Fitting a helical minibinder to a TipAS antibiotic-recognition domain

A site that mixes aromatic and aliphatic side chains with charged ones poses a double problem: a binder has to cover the greasy surface while accommodating polar groups that would otherwise sit in water. Here that site belonged to a TipAS antibiotic-recognition domain-containing protein from Actinomycetota, and the binder was a three-helix protein of 63 residues. All structures and effects on binding came from computation, not from experiment.

Target sequence: MKDSEVFEGADDVQQEKWERDLIEKYPESASHVAESKQRMSGWSKEDVVLIQKELAEIDARLVELIDAGVEPEDSRTQDVIADHFRWVSQFWSPNAEAYVALGDMYNESPDFLERFNGIHPKLAPFQRDAMAHYALNALINE

Starting binder: SGFLFVLLLEFIFELYEKYGMTPDEMFELVKIAKKLFDETGGDLSQYPSIKKQLVEEFKKLKK

Each mutant carried one or more swaps in the binder. It was built from, and compared with, the current lead, meaning the best design up to that point.

K34F/K59Y left predicted binding about the same. On helix 2, binder Phe34 kept the lysine's contact with target Met40 and added target Lys37. On helix 3, binder Tyr59 hydrogen-bonded to the backbone of target Asp3 and Ser4, where the lysine had only grazed target Val6. Losses elsewhere, including binder Phe37 against target Met40, may have offset these gains. The starting design remained the lead.

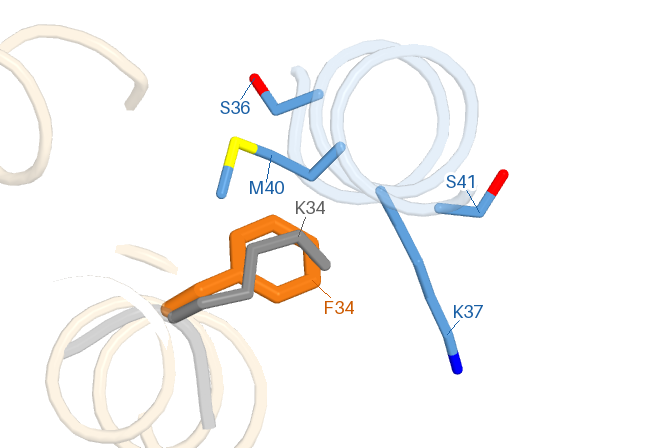
K34F beside target Lys37 and Met40, with the old side chain gray, the new one orange and target residues blue. In every panel, a dashed line is a polar contact in that particular model; only those that persist from model to model count as bonds in the text.

F5H/F13I/P23A/Y47M was predicted to diminish binding. On helix 1, binder Phe5 had lain against target Met40, Trp43 and Phe91; histidine hydrogen-bonded to target Ser36 but lost both aromatic partners. Binder Ile13 no longer reached target Ile51, binder Met47 gave up the tyrosine's contacts with target Trp18 and Leu22, and position 23 stayed peripheral. Lost hydrophobic contact was a likely cause, though no single swap could be blamed.

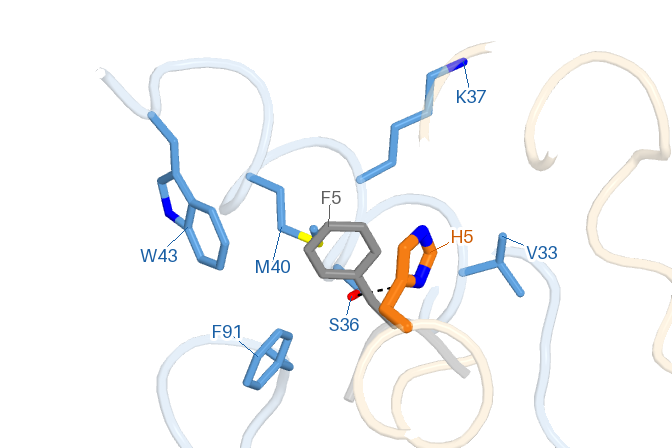
F5H among target Ser36, Met40, Trp43 and Phe91.

With S1R/Y19F, the modelled interaction got much weaker. The binder's first residue exchanged a backbone hydrogen bond to target Glu28 for contact with target His32, while binder Phe19 kept target Phe7 but lost target Val6. These modest changes did not explain so large a drop.

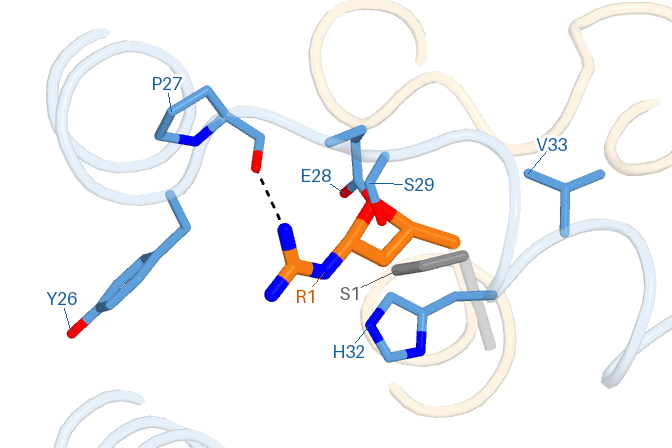
S1R near target Glu28 and His32.

F3M came out ahead in the prediction and became the current lead. On helix 1, binder Phe3 had touched target Tyr26, Trp92, Ala101, Leu102 and Met105, of which methionine retained Trp92 and Met105. Binder Val55 also met target Phe7. A flexible side chain may have fitted this hydrophobic patch with less strain than a rigid ring, even while touching less of it.

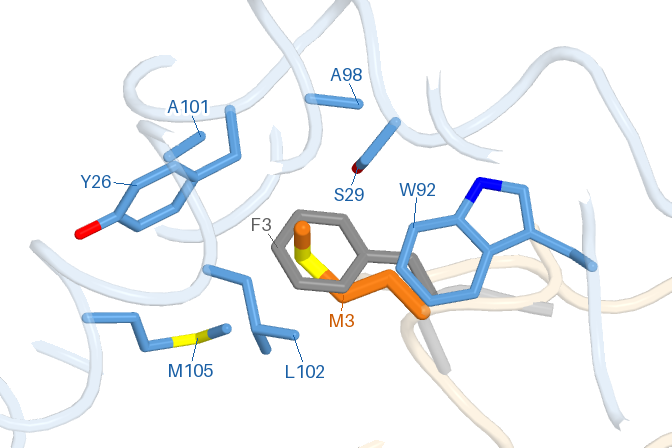
F3M with target Tyr26, Trp92, Ala101, Leu102 and Met105.

F5H/E10D/E14I/L44Q was computed to be strongly unfavorable. Binder His5 again reached target Ser36 and lost target Trp43. Binder Asp10 preserved the hydrogen bond to target Tyr106 but, being shorter than glutamate, lost target Leu55. New contacts from binder Ile14 to target Asp111 and Phe112, and hydrogen bonds from binder Gln44 to the target backbone, did not compensate. Poorer burial at positions 5 and 10 was plausible, but neither swap was tested alone.

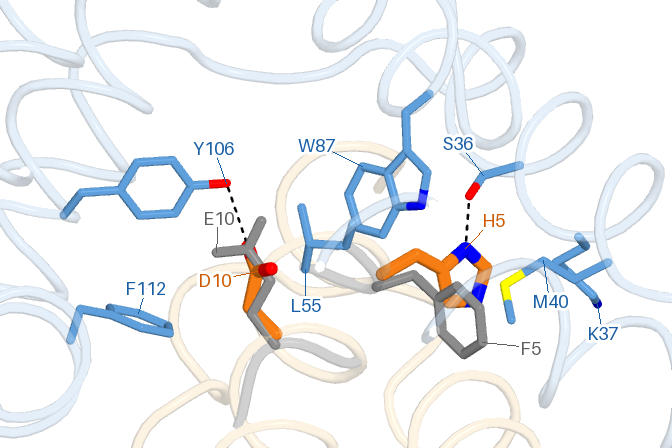
E10D and F5H with target Ser36, Met40, Leu55 and Tyr106.

M3F/K34W was expected to hurt binding. The restored binder Phe3 touched target Trp92, Ala101 and Leu102 but not Met105. Binder Trp34 spread beyond target Met40 to Ser36 and Lys37. The result agreed with the earlier preference for methionine at position 3, leaving the tryptophan's own effect unclear.

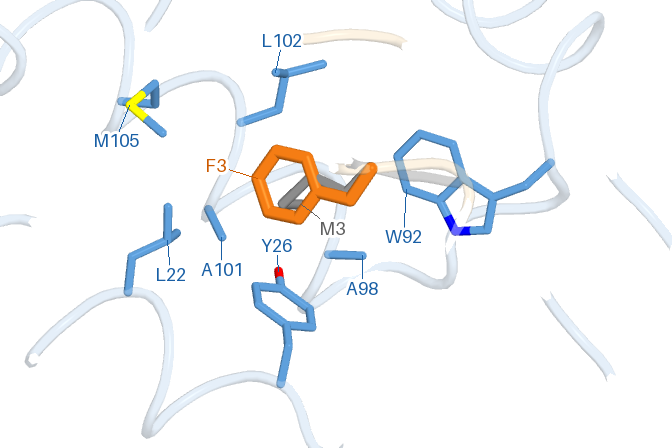
M3F beside target Trp92, Ala101, Leu102 and Met105.

M3W/M26H/Y47M/P48R fell far behind in the prediction. The binder could not be placed reliably, so there were no new contacts to interpret. The swaps affected all three helices, including binder Met3 against target Trp92, binder Met26 against target Val48 and Val49, and binder Tyr47 and Pro48 against target Glu19. Disturbing these patches together may have been too much.

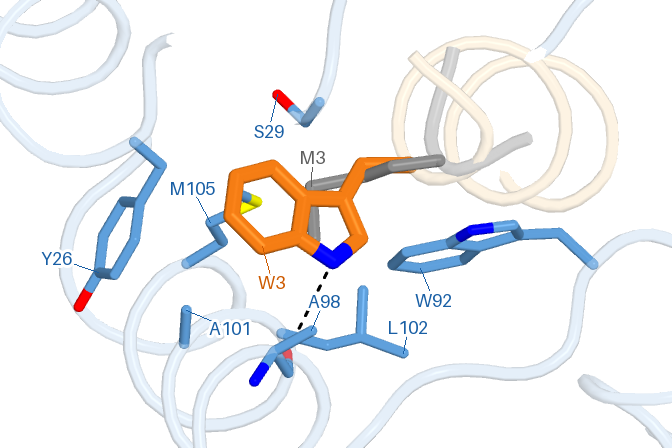
M3W with target Trp92, Leu102 and Met105.

M26K alone weakened the modelled interaction. On helix 2, binder Met26 had rested against target Val48, Val49 and Gln52. Lysine gained a hydrogen bond to that glutamine but lost Val49. Bringing a charge next to two valines probably cost more in lost hydration and packing than the hydrogen bond returned.

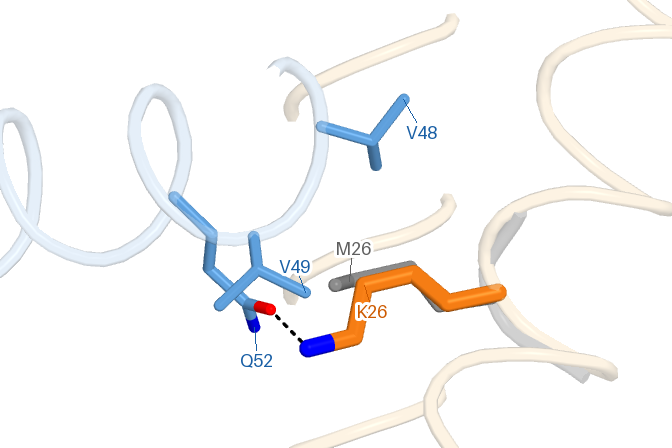
M26K next to target Val48, Val49 and Gln52.

E14F/F58M was predicted to boost binding, and both swaps were carried forward. Binder Glu14, on helix 1, had touched target Arg115 while sitting near the like charge of target Glu114. Phenylalanine lay against both, presumably relieving the repulsion and covering the hydrocarbon portions of their side chains. Binder Met58 gave up the old ring's contact with target Met1. Position 14 offered the readier explanation, although the two swaps were not separated.

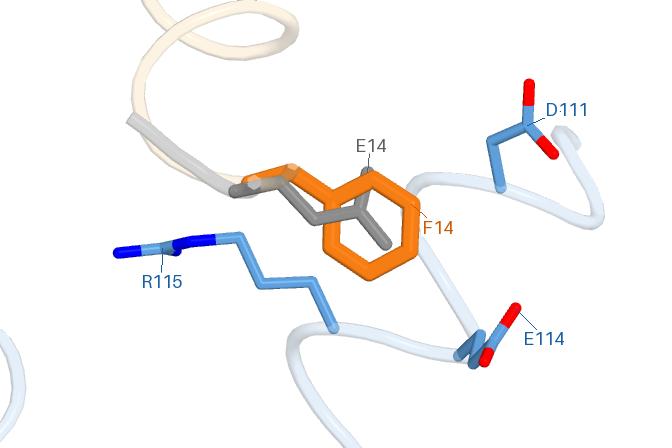
E14F alongside target Asp111, Glu114 and Arg115.

P23D/F27Y came out level with the current lead in the prediction and was not kept. Binder Tyr27 preserved the phenylalanine's contacts with target Ser44, Lys45 and Val48 and added a hydrogen bond to the backbone of target Trp43. Binder Asp23 touched target Val49 but lost the proline's contact with target Lys45.

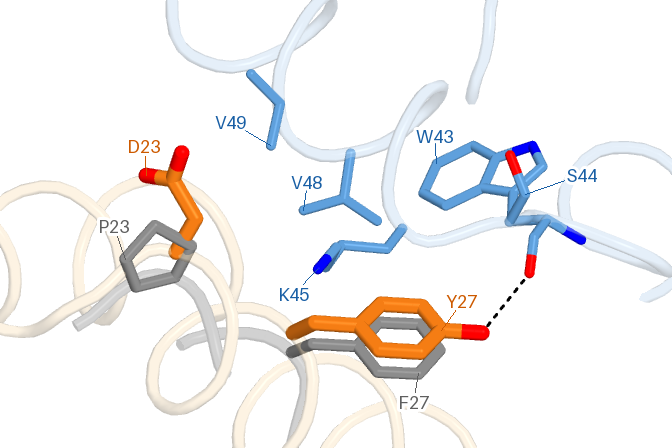
F27Y and P23D with target Trp43, Lys45, Val48 and Val49.

F27Y/L36K made little difference to computed binding. Binder Tyr27 formed the same backbone hydrogen bond, and binder position 36 had no lasting target contact as either residue. A hydroxyl gives up bonds to water when it bonds to a protein, which may explain the lack of net gain.

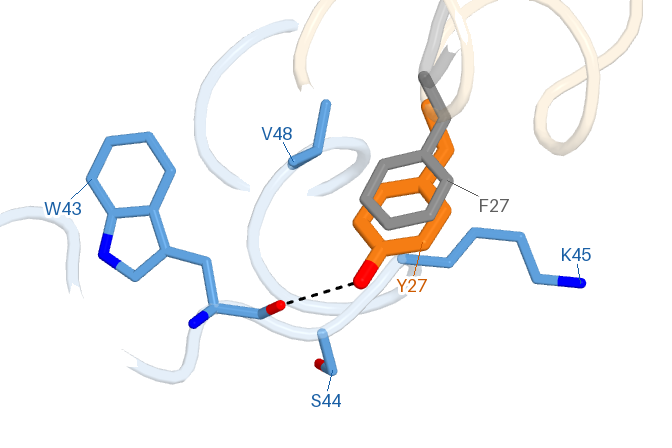
F27Y beside target Trp43, Ser44, Lys45 and Val48.

D38L/K51D was computed to be unfavorable. On helix 3, binder Lys51 had formed a salt bridge with target Asp111, and aspartate replaced it with a close pair of negative charges. Binder Leu38 lost the contact that Asp38 had made with target Lys37, and the binder shifted on the target. Charge reversal was a likely cause, though either swap could have contributed.

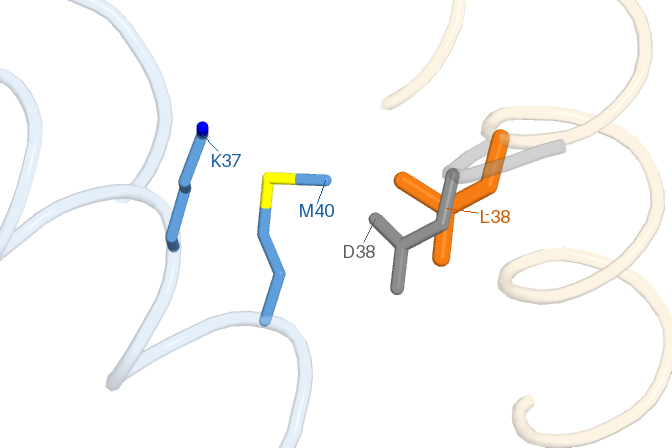
D38L near target Lys37 and Met40.

With F27Y/K52D, the modelled interaction was essentially unchanged, and the lead stood. Binder Tyr27 again bonded to the backbone of target Trp43. Neither lysine nor aspartate at binder position 52 steadily engaged the target, so this charge reversal, unlike the one at position 51, broke no salt bridge across the interface.

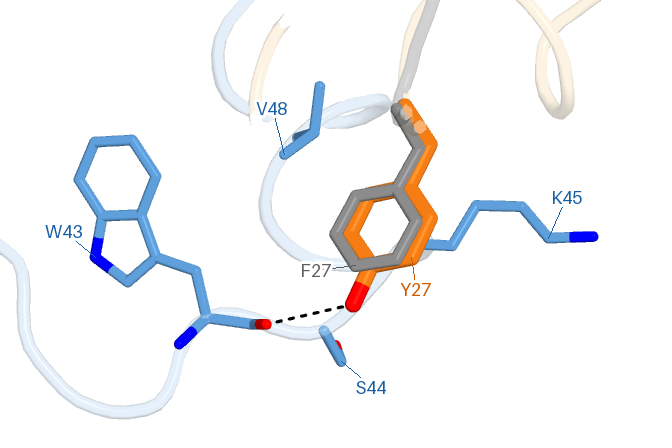
F27Y with the target stretch from Trp43 to Lys45, plus Val48.

P48D was expected neither to help nor to hurt, and was set aside. In the current lead, this helix 3 proline no longer had a persistent target contact, and aspartate made none either.

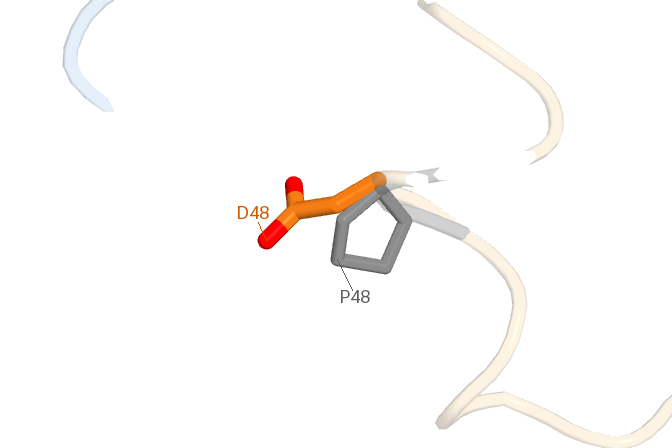
P48D, with the old binder laid onto the new pose and no target residue close enough to draw.

P23D/F27Y/K52D/K62M strengthened the modelled interaction and became the current lead. Binder Asp23 touched target Val49 and binder Tyr27 bonded to the backbone of target Trp43, as before, while binder Asp52 and Met62 had no stable target partners. The first three swaps had been neutral in pairs, and K62M was never tried alone. The contacts did not explain why the combination gained.

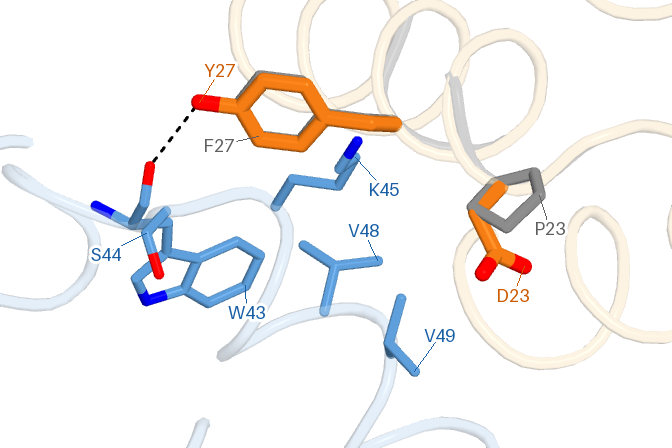
F27Y and P23D near target Trp43, Lys45 and Val49, with the old binder laid onto the new pose.

F11Y/I32V/L36K/P48D was computed to be favorable, and all four swaps were kept. Binder Tyr11 touched target Asp111, as phenylalanine had, and binder positions 32 and 36 stayed out of steady contact. Binder Asp48 even brought a like charge near target Asp111. The benefit may have been indirect, since binder Glu10 gained a salt bridge with target Arg115 and binder Lys34 reached target Ser41, but it could not be assigned to one swap.

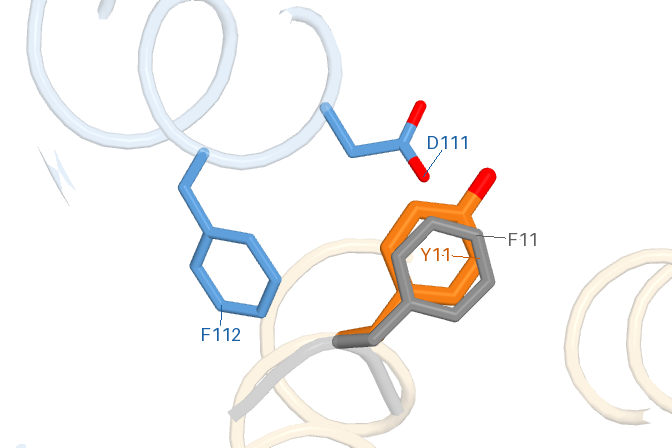
F11Y beside target Asp111 and Phe112.

F13L came out behind in the prediction. On helix 1, binder Phe13 had sat against target Ile51, Gln52 and Trp87, whereas leucine met target Leu55 and Ala56. The binder moved, its Tyr16 and Glu17 losing target Gln52 and its Met26 losing target Val48. The ring apparently filled this space and positioned its neighbors in a way that a smaller, branched side chain could not.

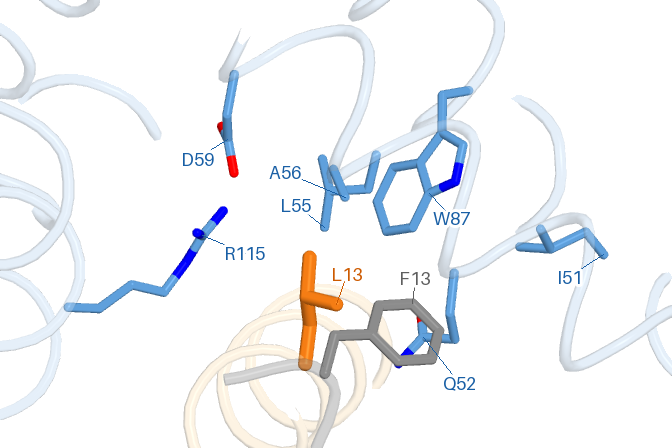
F13L among target Ile51, Gln52, Leu55, Ala56 and Trp87.

The best design overall was therefore F3M/F11Y/E14F/P23D/F27Y/I32V/L36K/P48D/K52D/F58M/K62M. It came out far ahead of the start in the prediction, with a confidently modelled interface.

Final binder: SGMLFVLLLEYIFFLYEKYGMTDDEMYELVKVAKKKFDETGGDLSQYDSIKDQLVEEMKKLMK

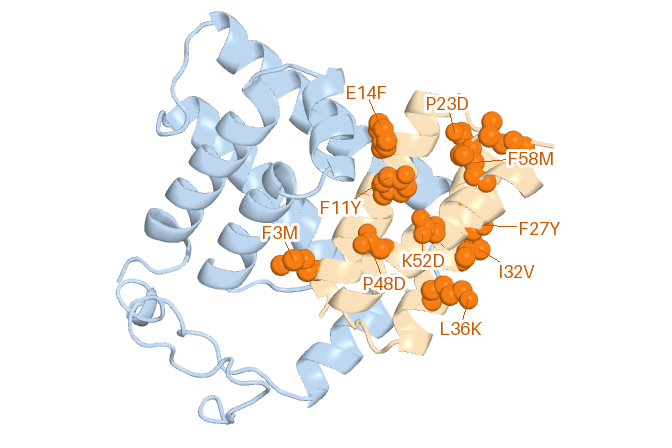
The final complex, with the target pale blue, the binder pale orange and side chains that differ from the start as orange spheres.

Taken together, the predictions favored a binder whose first helix carried the hydrophobic center of the interface. That meant a flexible methionine at position 3 against target Trp92, Ala101 and Leu102, binder Phe5, Val6 and Leu9 around target Phe91, and phenylalanine at position 13 against target Ile51, Gln52 and Trp87. Binder Glu10 supplied polar links to target Tyr106 and Arg115, and the preferred designs put an uncharged ring at position 14, beside target Glu114. On helix 2, the predictions favored methionine at 26 against target Val48 and Val49 and accepted either phenylalanine or tyrosine at 27. Binder Asp24 and Lys51 complemented target Lys45 and Asp111, respectively.

The clearest things to avoid, each shown by a single swap, were phenylalanine at binder position 3, leucine at 13 and lysine at 26. With less certainty, because they came in combinations, the predictions also disfavored histidine at 5, a shorter acid at 10 and a negative charge at 51. They generally favored keeping well-fitted hydrophobic contacts and complementary charges over trading them for an extra hydrogen bond.